# Reshaping a nanobody against FMN reductase

Our target was FMN reductase: MSSARQVVVVSGNPRPGSRTSTIATRLAAELGTPQVIELGELAPEFFAADSVAIDAARKSVAEADVLVVATPSYKGSFTGLLKVFLDGFGTGALAGRDVHPVVLAASPAHVGSTTEHLQVVLSELGLQVVPGLALTEEDLVRVDALIAEVAADER

Our starting nanobody was: QVQLQESGGGLVQPGGSLRLSCAASGSTSSIFAMGWYRQVPGKERELVATIDIFGITYFADSARGRFTISRGNAKNTVYLQMNNLKPEDTAVYYCWSESISMSEPDTWGQGTQVTVSS

Predicted starting complex, target first:
């Protein structure tokens, strides 16, 4: 039983409750106890000089046992909303933590490019990038099986 | 094309309950998720609750614990059961659907008014 591990989900989709967020949360629930950060709910705060909500969200990420970082593909890459959140961490600041990337895109090419771009940024933060989900529209109908495979491999 | 028809809005006292219904027609096999958003005049439309083809639900914090969402037997109808209603729940409630195709736009109903007032 993995309920003692804190798994923080960062959803980069600007729409709360998106399939990005719900799929990432389902994966996180197989890995431990999920805590979900919906960046879409924080979006207005990124233009404020000081944001308690953003500071608290980044602290939760820094304290997590495991991370799940999720994004749709926008223009072949991860969302700018996710990038601005991640830019608040210094190089190597998250060292010693595993991250499961979750990428959703309409095409395999965009899944590939988005995953590659995200992995570069996550590695710069010191995270150990481990297997996650790289999903096209065709994968959505069997997403339960794909989640189970990732969770089984992590054990 | 998917078309959405809401019903069930109305006037209710604080603490009361109301059940909204939404029936989808047209290309319903393309639906990935359905749910409700709501809008107060002068504010942005906000998410209330969704349910996807796997039965997985999501609730905004303001709705969690008070509202439930379910699908009808044919899975082309969604229901929002709203309990312990508060004046701040007063809004126009829009049925919403999302296509399994990520390139297709979301579909919206015309909205139904819910008013919570003594």

Every structure and binding effect here came from computation, and none from measurement.

## CDR1, CDR2 and CDR3

Let's begin with F32L in the binder's CDR1 and S99P in its CDR3, numbering sequentially along each chain. F32 had rested against the target's R19 and L140, while S99 made a backbone hydrogen bond to R19. Judged against the starting design, this candidate's predicted hold on the target was looser. It had no reliable pose, so we can only infer why: leucine offers less surface than phenylalanine, and proline may have distorted the loop. The starting design remained our template, the best design so far.

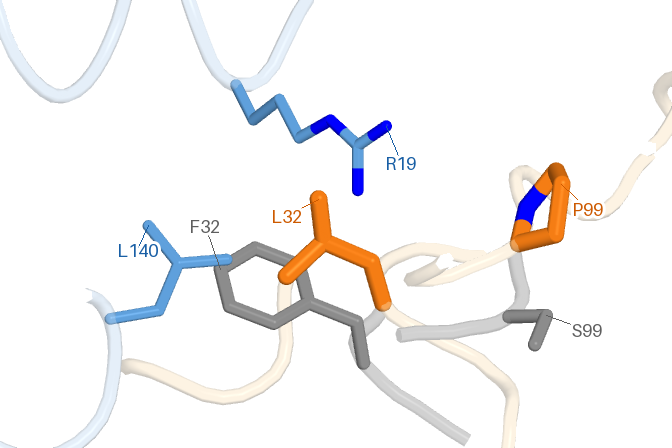
F32L and S99P near the target's R19 and L140, with old side chains gray, new ones orange and target residues blue. Each close-up shows one of several predicted models, with close polar atoms joined by dashes; the description keeps to bonds found in a majority of the models.

Next came Y58R in CDR2 and E98K in CDR3. Y58 had lain against the target's loop residues P16 and G17, and E98 formed salt bridges with its R15 and R19. With these swaps in place, modelled binding fell, and neither was kept. The new contacts were uncertain, but a positive lysine facing two arginines was a plausible source of repulsion.

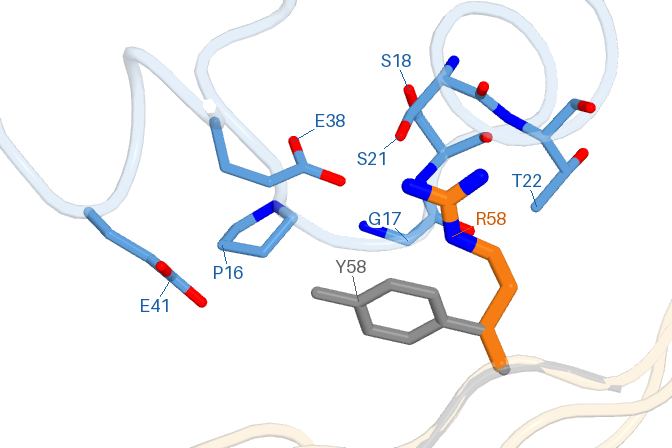
Y58R laid onto the template's pose, near the target's P16, G17 and E41.

Then we had F54S in CDR2 and M102Y in CDR3. F54 had touched the target's L140, V141 and V143. M102 nestled among the target's R19, L104, A105, A106, E137 and L140, with a backbone hydrogen bond to E137. Note that this pair was expected to weaken the complex, so the template stood. No clear pose emerged. Serine may have given up hydrophobic contact, or tyrosine may have been too rigid for methionine's niche.

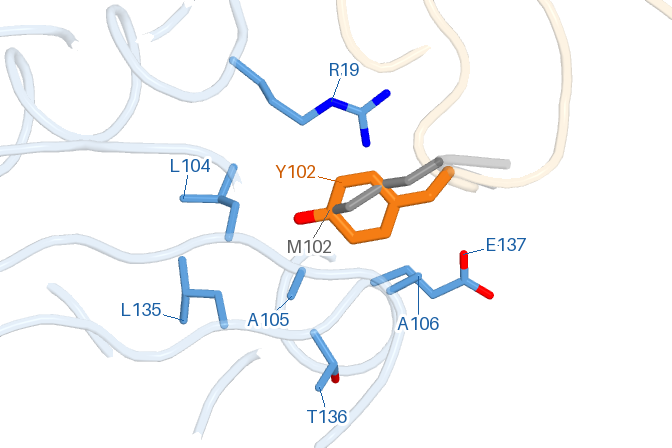
M102Y among the target's R19, L104, A105, A106 and E137.

## CDR2 and CDR3 along the target's helices

Now to D52S and I56T, both in CDR2. D52 had no consistent partner, and I56 leaned on the target's helical residue R26. The predicted effect on binding was favorable, and this candidate became the template. S52 grazed the target's T22, and T56 settled against it. Elsewhere, the binder's F32 also reached T22, while its Y58 met the target's E41 and its R64 formed a salt bridge there. The binder's I100 lost a backbone hydrogen bond to the target's R19. Smaller, uncharged side chains perhaps let CDR2 sit closer, though we cannot credit either swap alone.

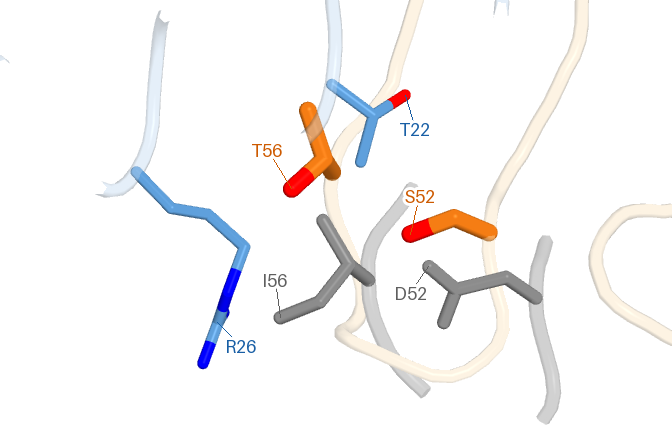
I56T and D52S beside the target's T22 and R26.

In CDR3, I100 now lay against the target's L140, and M102 still filled its niche. Consider I100L with M102L, which worsened computed binding and was set aside. L100 only brushed the target's E137 and L140. L102 kept most of methionine's contacts but lost the target's L104, while the binder's L47 picked up the target's P16. Branched leucine may have lacked methionine's reach, although looser packing at position 100 could also have mattered.

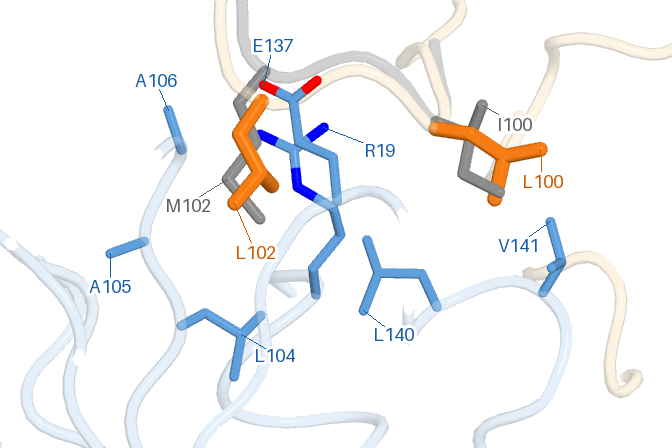
M102L and I100L near the target's R19, L104, E137 and L140.

## Around the target's R15–G17 loop

The next candidate combined F54L and Y58H. In the template, F54 touched the target's R26 and V143, while Y58 touched its P16, G17 and E41 and hydrogen-bonded to E41. Against that template, the modelled grip was looser, so both swaps were dropped. L54 kept its partners and added the target's T22 and I23, and the binder's T56 reached the target's T25. H58 kept the loop contacts and hydrogen bond but packed against the target's E38 instead of E41. The binder's R64 lost its salt bridge, which, along with the smaller side chains, may have outweighed the added contacts.

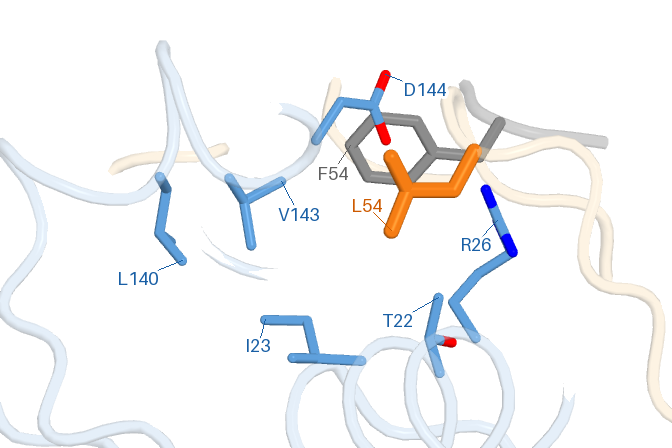
F54L beside the target's T22, I23, R26 and V143.

What about Y58V with M102L? Y58 had spanned the target's P16, G17 and E41, and M102 had reached its L104. With these two in place, predicted binding fell sharply, and the template stayed. There was no dependable pose to inspect. Valine has neither a ring nor a hydrogen-bonding side chain, which may have compounded any cost of leucine at 102.

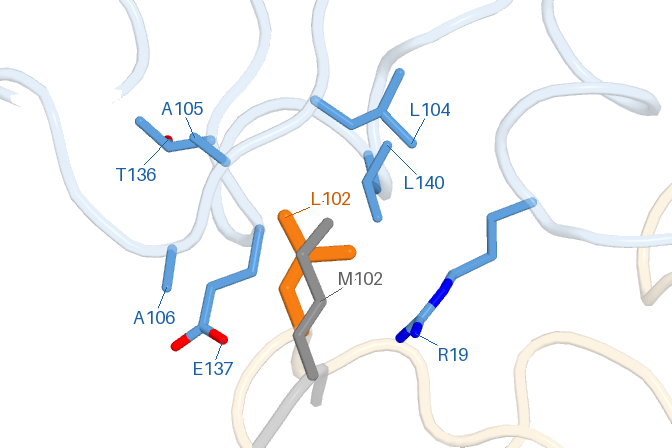
M102L among the target's R19, L104, A105, A106 and L140.

That brings us to T50S and W96V. T50 had just skimmed the target's G17, while W96 lay against its R15. This pair was expected to weaken the complex greatly and was discarded. It could not be placed with confidence. Tryptophan offers arginine a broad, electron-rich face, and losing that face was a likely cost, though the swap was never tested alone.

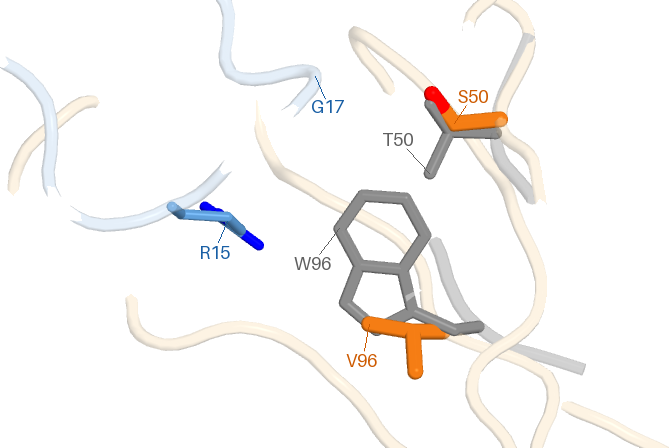
T50S and W96V near the target's R15 and G17.

Another candidate paired T56R with Y58W. T56 had sat against the target's T22, and Y58 against its P16, G17 and E41. The computed effect on binding was strongly detrimental, leaving the template unchanged. The pose was unresolved. Both swaps added bulk, so crowding by either was conceivable.

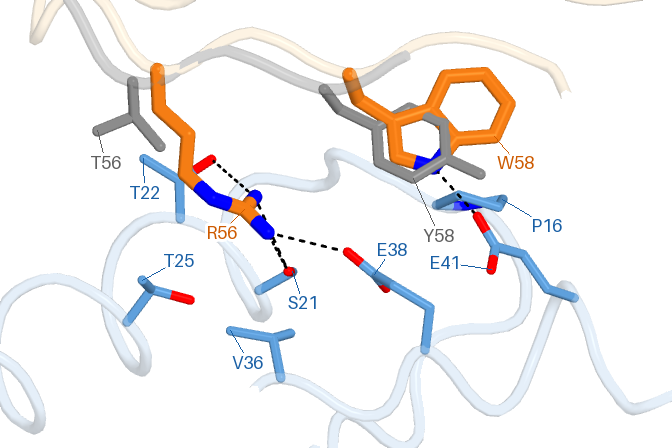
Y58W and T56R near the target's P16, T22 and E41.

Now take Y58W with S99T, replacing that same tyrosine and the serine that made a backbone hydrogen bond to the target's R19. This pair improved predicted binding and became the template. W58 preserved tyrosine's contacts, including the hydrogen bond to the target's E41, and T99 preserved the backbone bond. The binder's L47 gained the target's R15, and the binder's S101 gained a backbone bond to R19, although F54 in CDR2 lost the target's V143. The larger ring may have covered the loop better. Because tryptophan was accommodated here, T56R looked the likelier culprit in the previous candidate.

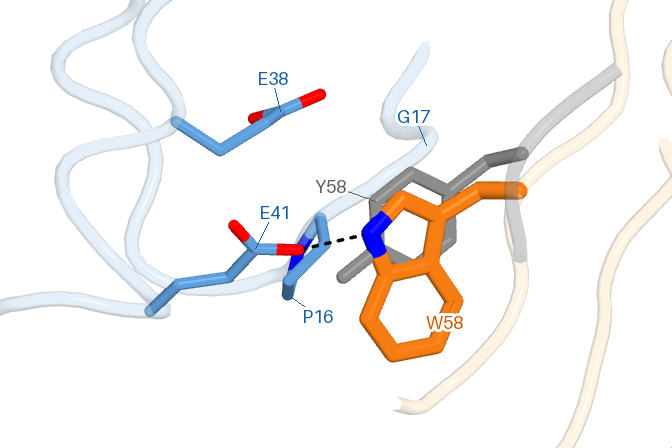
Y58W beside the target's P16, G17, E38 and E41.

## CDR3 and the neighboring loops

We turn to I100N and S101D. I100 had only glancing contact with the target's R19, E137, L140 and V141, and S101 had its backbone bond to R19. Judged against the template, the predicted hold was firmer, and both swaps were carried forward. N100 rested on the target's L140. D101 lost the backbone bond and pressed against the target's E137, while the binder's M102 traded packing with E137 for the target's T136. Bringing two negative charges together would normally cost something, so these contacts did not readily explain the gain.

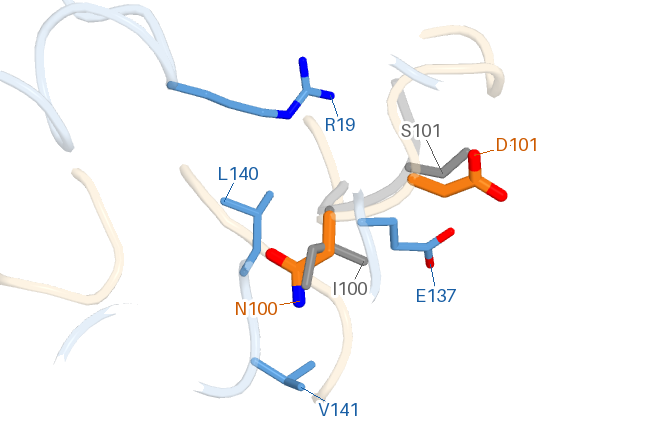
I100N and S101D near the target's R19, E137, L140 and V141.

Next were S52Y and E98W. S52 had lightly touched the target's T22, and E98 still bridged its R15 and R19. With both aromatics in place, modelled binding dropped steeply, and neither was retained. No trustworthy pose was found. Tryptophan could not replace the salt bridges, and either large ring may have crowded the interface.

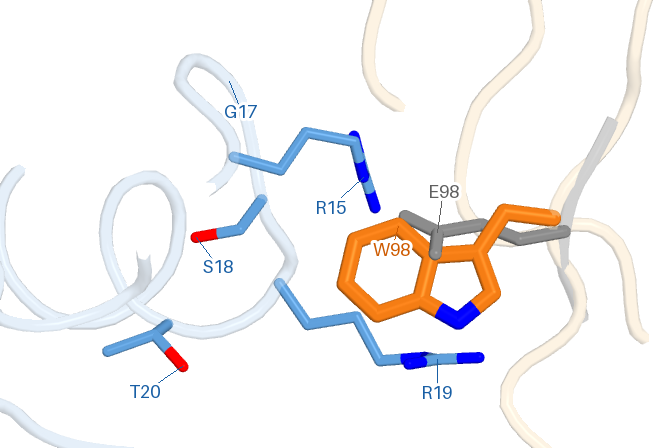
E98W overlaid on the template's pose, near the target's R15 and R19.

Then came S52D, restoring the original aspartate, with N100S. S52 had grazed the target's T22, and N100 had rested on its L140. Notice that the complex was expected to be much weaker, so the template held. The geometry was uncertain. The result fitted the idea that a small, neutral residue suited position 52, but shortening N100 could also have cost packing.

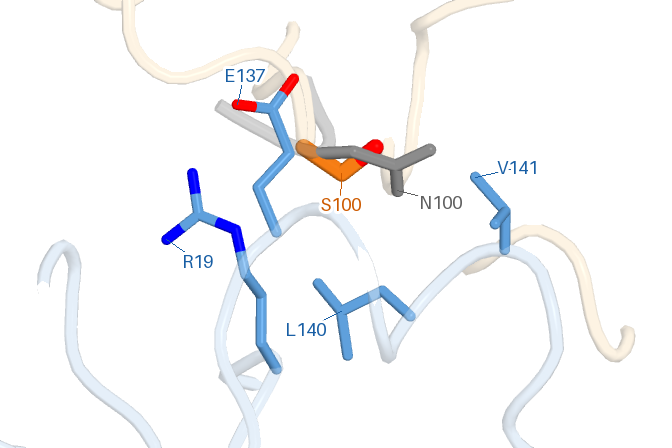
N100S superimposed on the template's pose, near the target's E137, L140 and V141.

The following candidate carried A33S in CDR1 and T50I in CDR2. A33 had no lasting target contact, and T50 only brushed the target's R15 and G17. The effect on predicted binding was favorable, giving us a new template. S33 likewise found no steady partner, while I50 packed against G17 and the binder's L47 lost the target's R15. Isoleucine may have filled space beside the glycine, though an indirect contribution from S33 remained possible.

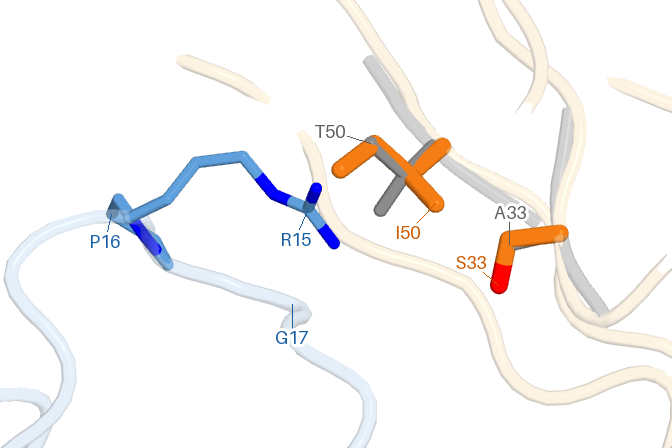
T50I and A33S, shown with the target's R15, P16 and G17.

Back in CDR3, D101 sat against the target's E137, and S103 skimmed its A106. Consider D101S with S103T, which left computed binding about level and did not displace the template. S101 regained the backbone bond to the target's R19, and T103 brushed A106 and E137. The binder's M102 recovered packing with E137 but lost it with the target's R19 and T136. Relief from the like charges may have been offset by that rearrangement.

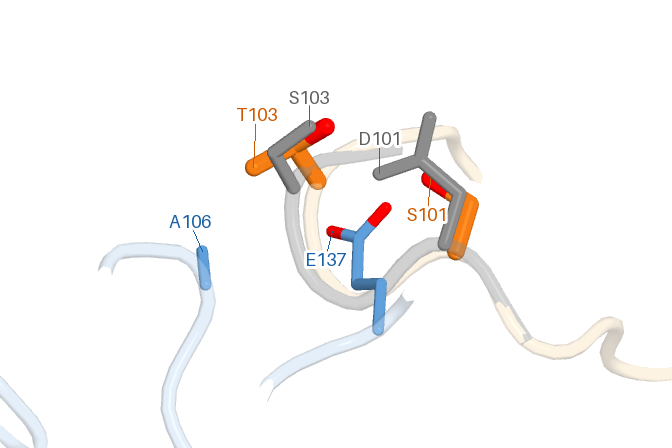
D101S and S103T beside the target's A106 and E137.

We come to F54P and N100F. By now F54 touched the target's T22, R26 and V143, and N100 still touched its L140. Compared with the template, this candidate's predicted hold was far looser, and it was set aside. No convincing pose emerged. Proline may have bent CDR2 while removing its contact with the helices, and phenylalanine may have been too bulky at 100.

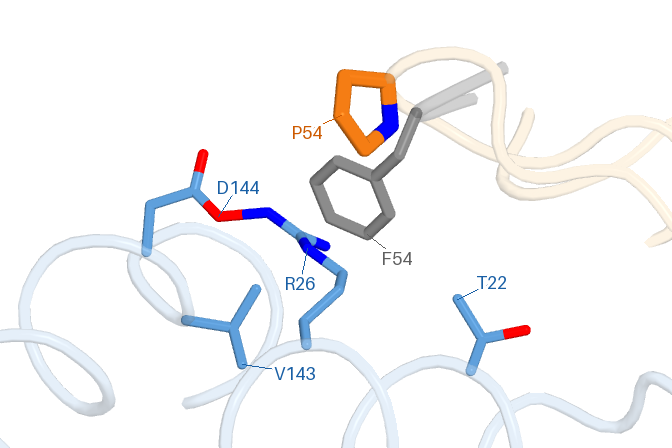
F54P near the target's T22, R26, V143 and D144.

## The whole interface

The best design overall carried A33S, T50I, D52S, I56T, Y58W, S99T, I100N and S101D. It was predicted to bind far better than the starting nanobody, with a confidently modelled interface.

Its sequence was: QVQLQESGGGLVQPGGSLRLSCAASGSTSSIFSMGWYRQVPGKERELVAIISIFGTTWFADSARGRFTISRGNAKNTVYLQMNNLKPEDTAVYYCWSETNDMSEPDTWGQGTQVTVSS

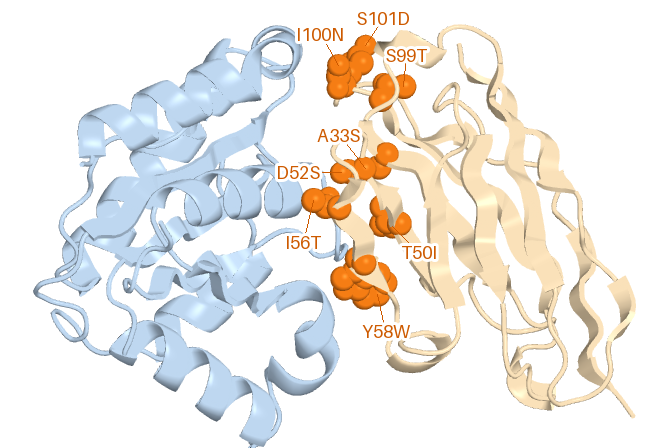
The final complex, with the target pale blue, the binder pale orange and side chains that differ from the start as orange spheres.

So what did this target want? Because the swaps came in pairs, preferences at single positions remained inferences. Around the target's R15 and R19, the predictions favored a binder with acidic E98, aromatic F32 and W96, and a backbone hydrogen bond from position 99. They favored a large, hydrogen-bonding aromatic at binder position 58, spanning the target's P16, G17 and E41, with the binder's hydrophobic I50 beside the glycine. They also favored the binder's F54 against the helices and its long, flexible M102 reaching the target's L104.

In supporting roles on the binder, small, neutral side chains suited 52 and 56, asparagine suited 100, and 101 tolerated serine or aspartate. The predictions argued against candidates that removed the acid at 98, shrank the aromatics, replaced M102, put bulky residues at 52 or 56, or introduced proline at 54 or 99.